# A nanobody against a Flavobacteriales Rrf2 regulator

A helix-borne glutamate stands out at this site, a negative charge right beside a patch of leucine, valine and phenylalanine side chains. The target is an Rrf2 family transcriptional regulator from a Flavobacteriales bacterium, possibly one domain of it, and the binder is a nanobody.

Target sequence: MFSKTCEYAFRATVVVATASAKGGRLTLGDIAEQTAAPTAFTAKVLQDLVRAGILTSRRGPNGGFDLPPKVARTVNLRMIMEAIGDVDMDTACVMGLKECRASEPCPLHHEFIQMKNELARVLDNTYVHGLVDALNNGTTHLKR

Starting nanobody: EVQLVESGGGLVQAGGSLRLSCVASGINTKLLNMAWYRQPPGNERDWVATIVLVLTLYADSVKGRFTVSRDNAKNTLYLQMNSLEPEDTATYYCWDNVRDIWGQGTLVTVSS

Computed backbone of the complex, before any changes:
């Protein structure tokens, strides 16, 4: 299972990217309000995302956070997960399960491997722009 | 072979609630990237809600009224629909984005 910080980072990124697709920037306060999260916690997550190059921040009266649409086409969920330091997914059984190894397989070893592979596929292939497009267009998001 | 089967549709009065289910058969993996779509009579299929990993997203028209969830132990995706309006009348479909497969649909009719 993802950490609470990672879950929040996914949501905050989508919130910022949605505003960016409409040409806007969001302040720390805007993001904390829209995500119903404490300001200090939000600030920490946003700093990690900026440090990783996922979000851009600007100072000043028209400042805030944005995620340029061009960047949203290159950012997937794995990049967000790694930006906040939640990197143990590949070395442990995901979804709250213990680490499985081929040398000492648990009774559900093959199911855990399939779940781990499916999770990795979703992380690598779910891009921020696709989520934003669904939100902004309200149309069928059929795989082309 | 993987199949998705929706159920739980029916006739309900405006203001009422329904819970739709989408059961996946032939899958031994979790339903990690799933969505609900709906097709109103005579119209195109519209996006309703997405659940990808832990992230849930909703169309503006259903936000606050509908909740998507999943129970991986049962290989089932749910859509809880509250405060239904006549405009919610449609055939509802679940979609597995990973495998690009659709269910057969379940009809929801909301009477005024």
């Amino acid at each position: 299972m993802f950490s609470k910080t990672c879950e929040y980072a996914f949501r905050a990124t989508v919130v910022v990217a949605t505003a960016s697709a409409k040409g806007g920037r969001l302040t720390l306060g805007d993001i904390a309000e829209q995500t119903a999260a404490p300001t200090a916690f939000t600030a920490k997550v946003l700093q990690d995302l900026v440090r990783a190059g996922i979000l851009t921040s600007r100072r000043g009266p028209n400042g805030g956070f944005d995620l340029p649409p061009k960047v949203a086409r290159t950012v997937n969920l794995r990049m967000i997960m790694e930006a906040i330091g939640d990197v143990d997914m590949d070395t442990a059984c995901v979804m709250g399960l213990k680490e499985c190894r081929a040398s000492e397989p648990c009774p559900l070893h093959h199911e855990f491997i399939q779940m781990k592979n499916e999770l990795a596929r979703v992380l690598d292939n779910t891009y921020v722009h696709g989520l934003v497009d669904a939100l902004n267009n309200g149309t069928t998001h059929l795989k082309r | 072979e993987v199949q998705l089967v929706e159920s739980g549709g029916g006739l309900v009065q405006a203001g009422g609630s329904l819970r739709l289910s989408c059961v996946a058969s032939g899958i031994n993996t979790k339903l990690l990237n799933m969505a609900w779509y709906r097709q109103p009579p005579g119209n195109e299929r519209d996006w309703v809600a997405t659940i990808v990993l832990v992230l849930t997203l909703y169309a503006d028209s259903v936000k606050g009224r509908f909740t998507v969830s999943r129970d991986n132990a049962k290989n089932t995706l749910y859509l809880q629909m509250n405060s239904l309006e006549p405009e919610d009348t449609a055939t509802y479909y679940c979609w597995d984005n990973v495998r690009d497969i659709w269910g057969q649909g379940t009809l929801v009719t909301v009477s005024s």

Residues are numbered sequentially along each chain, not by an antibody scheme. Nothing here is measured in the lab: the structures are predictions, and each effect is judged by computation.

The glutamate is the target's Glu118, and it starts out paired with Arg99 in the nanobody's CDR3 loop. CDR1 lies along the same helix, while CDR2 covers the hydrophobic patch. Every change below is in the nanobody, made on the best design so far and compared with it.

## 1. Arg99Phe

Arg99 forms a salt bridge with the target's Glu118. With phenylalanine in its place, the nanobody is a poorer predicted binder, and the change is dropped. No reliable placement emerges for the variant, probably because a neutral ring cannot replace the charge pairing.

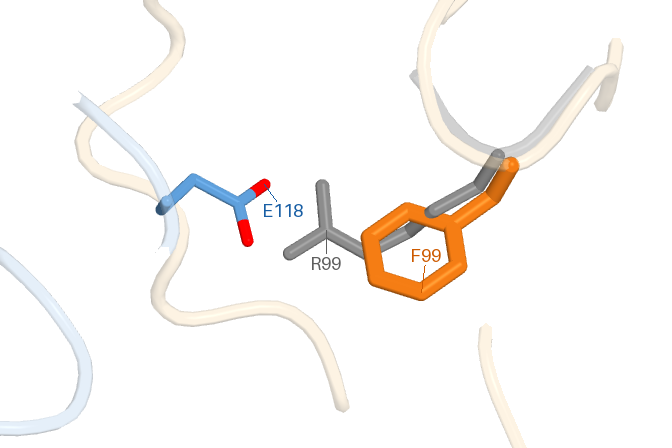
Arg99Phe laid onto the earlier design's pose near Glu118, with the old side chain gray, the new one orange and target residues blue. These views use one predicted model apiece and draw its polar contacts as dashes; the description keeps to bonds found in a majority of the models.

## 2. Asp100Ala

Asp100, also in CDR3, has no consistent partner on the target. Trimming it to alanine leaves predicted binding about the same, so aspartate stays. Alanine finds no partner either, and a new backbone hydrogen bond between the nanobody's Trp47 and the target's Gly138 brings no evident gain.

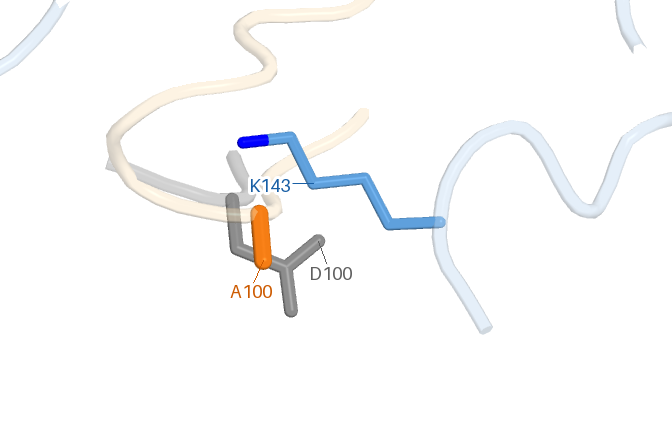
Asp100Ala with the target's Lys143.

## 3. Val98His

Val98 in CDR3 rests against the target's Arg121. Histidine here makes a poorer predicted binder and is not kept. The variant's position on the target is uncertain; a larger, polar ring may fit badly where a compact valine sat.

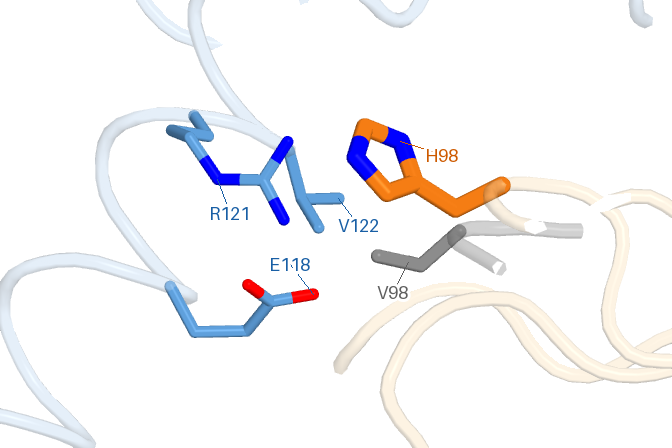
Val98His with the target's Glu118, Arg121 and Val122.

## 4. Asn33His

Asn33 in CDR1 lies against the target's Val122. The histidine variant is a better predicted binder and becomes the best design so far. His33 only grazes the target's Val122 and Thr126. A ring may suit this edge of the patch, but such light contacts do not explain the gain.

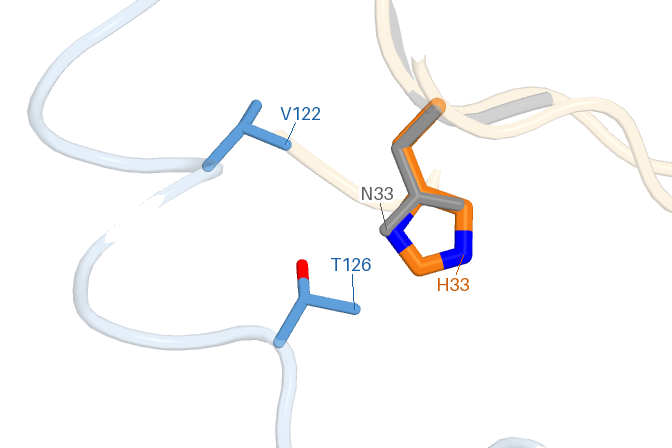
Asn33His with the target's Val122 and Thr126.

## 5. Leu57Phe

Leu57 in CDR2 nestles against the target's Leu131 and Leu135. Phenylalanine gives a far poorer predicted binder, with no dependable docking, so leucine stays. Both side chains are hydrophobic, which suggests that shape matters: a rigid ring may not mesh with the target's leucines.

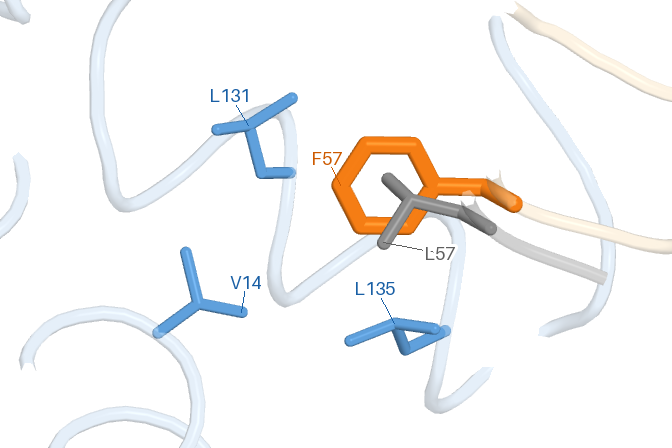
Leu57Phe with the target's Val14, Leu131 and Leu135.

## 6. Val52Ala

Val52 in CDR2 lightly brushes the target's Leu77, Val122, Thr126 and Leu131. Shortening it to alanine yields a far poorer predicted binder, and the change is discarded. The complex can no longer be placed with confidence. Valine may fill a hollow among those residues or brace its own loop.

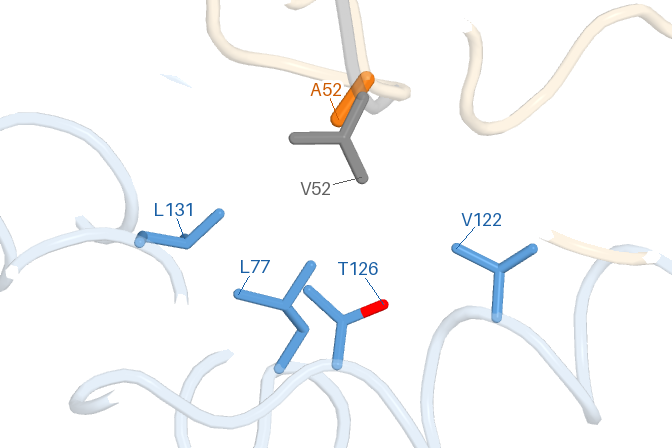
Val52Ala laid onto the earlier pose, with the target's Leu77, Val122, Thr126 and Leu131.

## 7. Leu32Ile, Leu57Glu and Tyr58His

Leu32 in CDR1 lies across the target's Glu118, Leu119 and Val122. In CDR2, Leu57 meets the target's Leu131 and Leu135, and Tyr58 just reaches Leu135. The combination is a far poorer predicted binder and is set aside. Its docking is unresolved. Putting a charge against leucines makes Leu57Glu a plausible cause, but the changes cannot be separated.

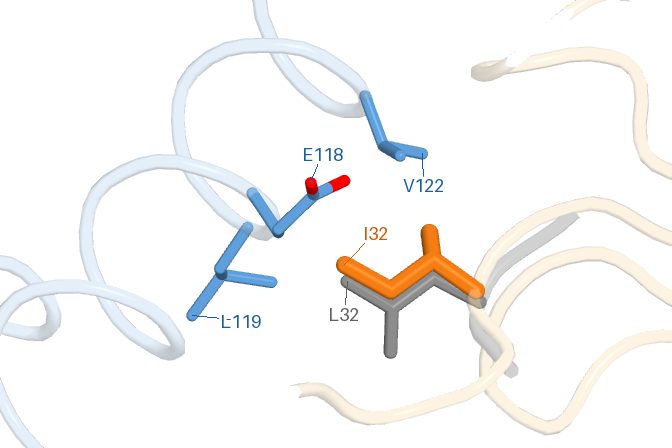
Leu32Ile laid onto the earlier pose, with the target's Glu118, Leu119 and Val122.

## 8. Thr29Leu

Thr29 in CDR1 leans on the target's Gln114. With leucine, the nanobody is neither a better nor a poorer predicted binder, and threonine is retained. Leu29 has no lasting contact, so the touch on Gln114 seems to count for little in this design.

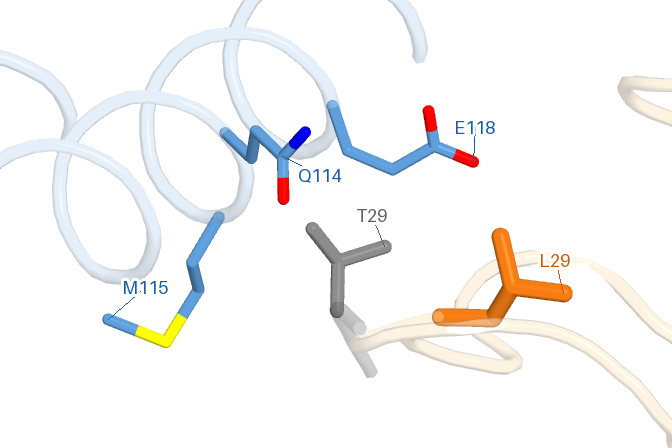
Thr29Leu with the target's Gln114, Met115 and Glu118.

## 9. Leu32Trp

Leu32 covers the target's Glu118, Leu119 and Val122. Tryptophan makes a better predicted binder, and the change is carried forward. Trp32 keeps those contacts and extends to the target's Met115, while the nanobody's Thr29 gains a hydrogen bond to Glu118. The broad indole probably covers more of the helix and may settle CDR1 against it.

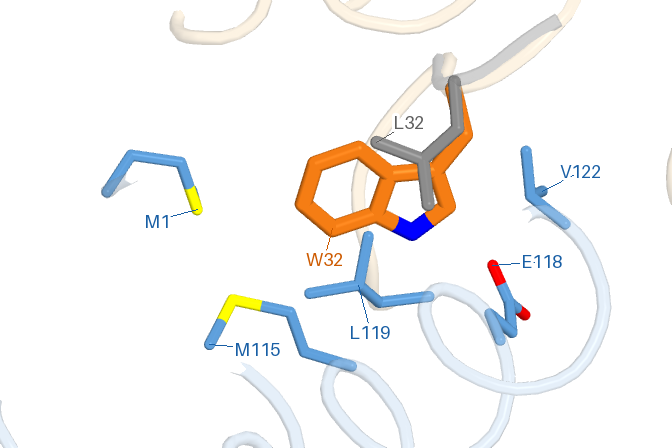
Leu32Trp with the target's Met1, Met115, Glu118, Leu119 and Val122.

## 10. Leu53Val

Leu53 in CDR2 sits among the target's Phe2, Leu77, Val122 and Leu123. Predicted binding is essentially unchanged with valine, so leucine remains. Val53 keeps Phe2 and otherwise turns to the target's Phe10 and Leu119. The nanobody's Val52 and Val54 gain contacts, while its Trp32 loses the target's Met115. The patch seems able to accommodate either aliphatic side chain.

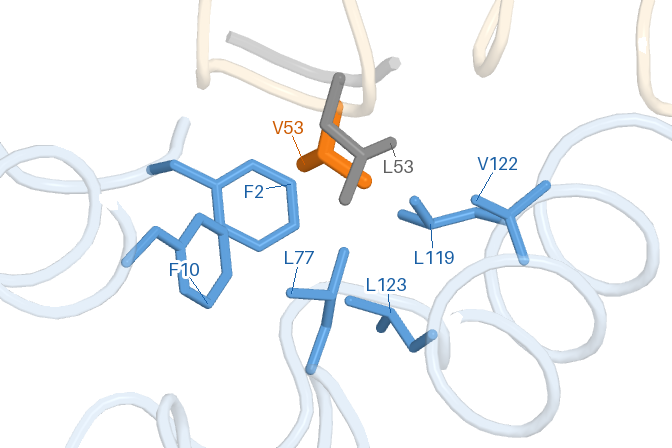
Leu53Val with the target's Phe2, Phe10, Leu77, Leu119, Val122 and Leu123.

## 11. Asn28Thr, His33Tyr and Tyr58Ile

Asn28 and His33 in CDR1 and Tyr58 in CDR2 skim the target's Gln114, Thr126 and Leu135, respectively. Together the changes produce a far better predicted binder, which takes over as the best design so far.

Thr28 hydrogen-bonds to Gln114, Tyr33 presses against Thr126, and Ile58 still only skims Leu135. The nanobody's Trp32 also gains a hydrogen bond to the target's Glu118. A firmer CDR1 is a likely explanation, though no single change can take the credit.

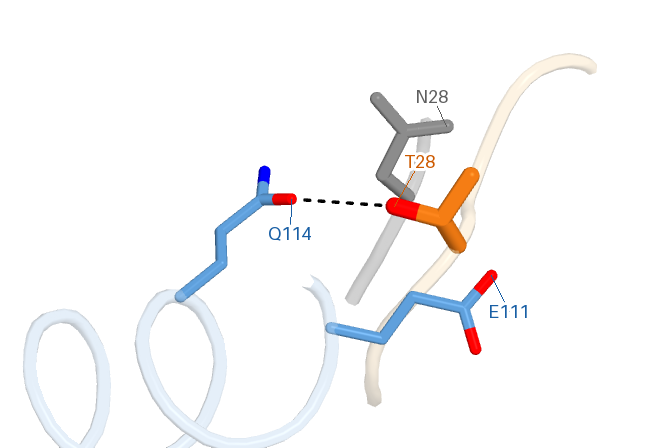
Asn28Thr with the target's Glu111 and Gln114.

## 12. Thr29Tyr, Trp32Met and Leu55Asp

Thr29 and Trp32 both hydrogen-bond to the target's Glu118 and lie against its helix. Leu55 in CDR2 contacts the target's Phe10, Arg11 and Val14. This variant is a far poorer predicted binder and goes no further. It has no trustworthy binding arrangement. Methionine cannot donate the indole's hydrogen bond, tyrosine may crowd the helix, and aspartate brings charge to a largely nonpolar spot; any of these could contribute.

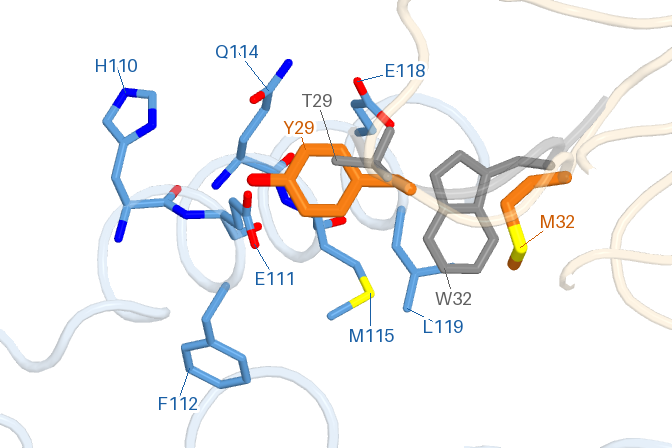
Trp32Met and Thr29Tyr laid onto the earlier pose, with target residues including Gln114, Met115, Glu118 and Leu119.

## 13. Thr29Ser, Leu55Trp and Asp100Glu

Thr29 touches the target's Gln114, Met115 and Glu118, Leu55 its Phe10, Arg11 and Val14, and Asp100 now just reaches its Arg144. The result is a far poorer predicted binder, and none of the changes is kept. The prediction does not settle on a complex. Tryptophan may be too bulky at position 55, although the two subtler changes could also matter.

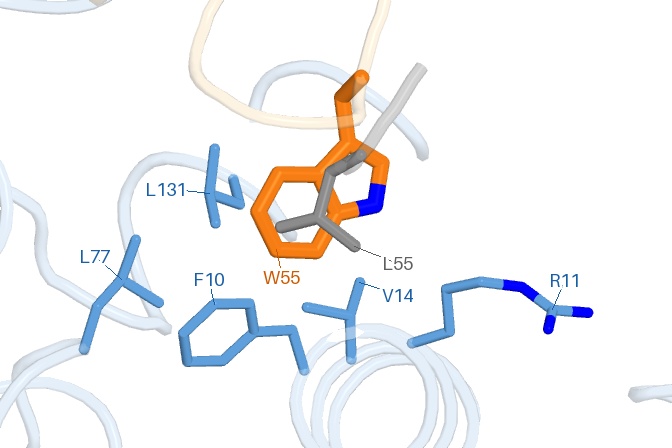
Leu55Trp with the target's Phe10, Arg11, Val14, Leu77 and Leu131.

## 14. Thr29Val, Val54Ile and Asp100Glu

Thr29 hydrogen-bonds to the target's Glu118, Val54 in CDR2 rests on its Glu7 and Phe10, and Asp100 grazes its Arg144. These conservative changes add up to a far poorer predicted binder and are rejected.

Val29, lacking a hydroxyl, only brushes the target's Gln114 and Glu118. Ile54 trades Phe10 for Phe2, and Glu100 has no steady partner. The nanobody's Trp32 and Val98 lose their hydrogen bond and their packing, respectively, with Glu118, and its Leu55 leaves the target's Val14. The network around Glu118 appears to loosen, but the cause is not isolated.

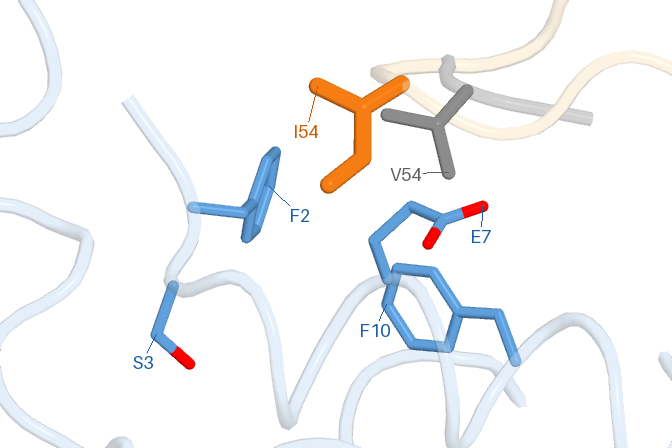
Val54Ile with the target's Phe2, Ser3, Glu7 and Phe10.

## 15. Leu55Arg

Leu55 lies against the target's Phe10, Arg11 and Val14. Arginine makes the nanobody a far poorer predicted binder, so leucine stays. No convincing pose is found. Repulsion from Arg11 is possible, but since the variants containing aspartate or tryptophan also fared badly, the broader inference is that this spot suits a medium-sized aliphatic side chain.

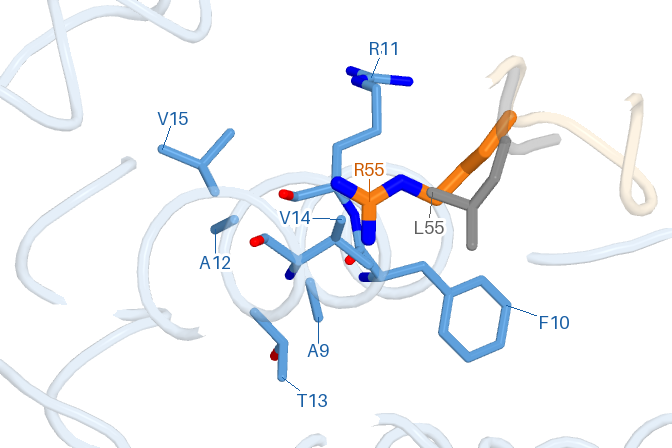
Leu55Arg laid onto the earlier pose, with target residues including Phe10, Arg11 and Val14.

## 16. Arg99Tyr

Arg99 still makes its salt bridge to the target's Glu118. A far poorer predicted binder results from tyrosine, and arginine is retained. Tyr99 lies against Glu118 and hydrogen-bonds to it and to the target's Gln114. The nanobody's Thr29, however, loses its own bond to Glu118 and its packing against Gln114 and Met115. Small gains at the nanobody's Tyr33 and Leu53 do not compensate. As with phenylalanine, the missing positive charge is the likely problem.

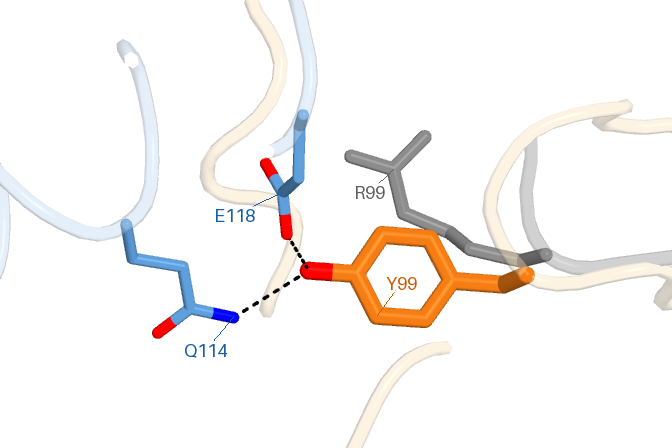
Arg99Tyr with the target's Gln114 and Glu118.

## 17. Trp32Leu

Trp32 spans the target's Met1, Met115, Glu118, Leu119 and Val122, and hydrogen-bonds to Glu118. Restoring leucine gives a poorer predicted binder, so tryptophan stays. Leu32 keeps the helix contacts but loses Met1 and the hydrogen bond. Together with variant 9, this suggests that the indole helps in its own right.

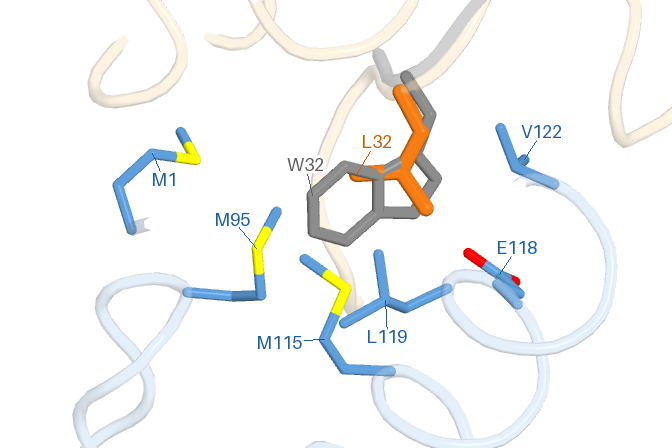
Trp32Leu with target residues including Met1, Met115, Glu118, Leu119 and Val122.

## The best design

Variant 11 is the best overall, differing from the start by Asn28Thr, Leu32Trp, Asn33Tyr and Tyr58Ile. It is a far better predicted binder than the starting nanobody, though its modelled interface is only moderately confident.

Final sequence: EVQLVESGGGLVQAGGSLRLSCVASGITTKLWYMAWYRQPPGNERDWVATIVLVLTLIADSVKGRFTVSRDNAKNTLYLQMNSLEPEDTATYYCWDNVRDIWGQGTLVTVSS

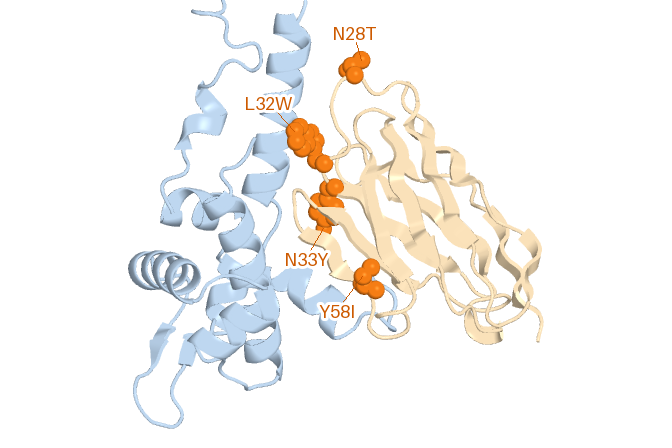
The final complex, with the target pale blue, the nanobody pale orange and side chains that differ from the start as orange spheres.

## What this target wants

The predictions favor a binder that surrounds the target's Glu118: a positive charge from Arg99, hydrogen bonds from Thr29 and Trp32, and a compact Val98 alongside. They favor a broad indole at binder position 32 and a ring at 33. Thr28, Tyr33 and Ile58 are supported only as a group.

Over the target's hydrophobic patch, the predictions favor modest aliphatic side chains in CDR2: valine at 52, leucine or valine at 53, and leucine at 55 and 57. Val54 belongs to this surface too, but is never tested alone.

They disfavor aromatic replacements for Arg99, histidine at 98, shrinking Val52, phenylalanine at 57 and arginine at 55. Other charged or bulky residues at 55 and 57, and losing Thr29 once its hydrogen bond has formed, also look risky, though that evidence comes only from combined changes.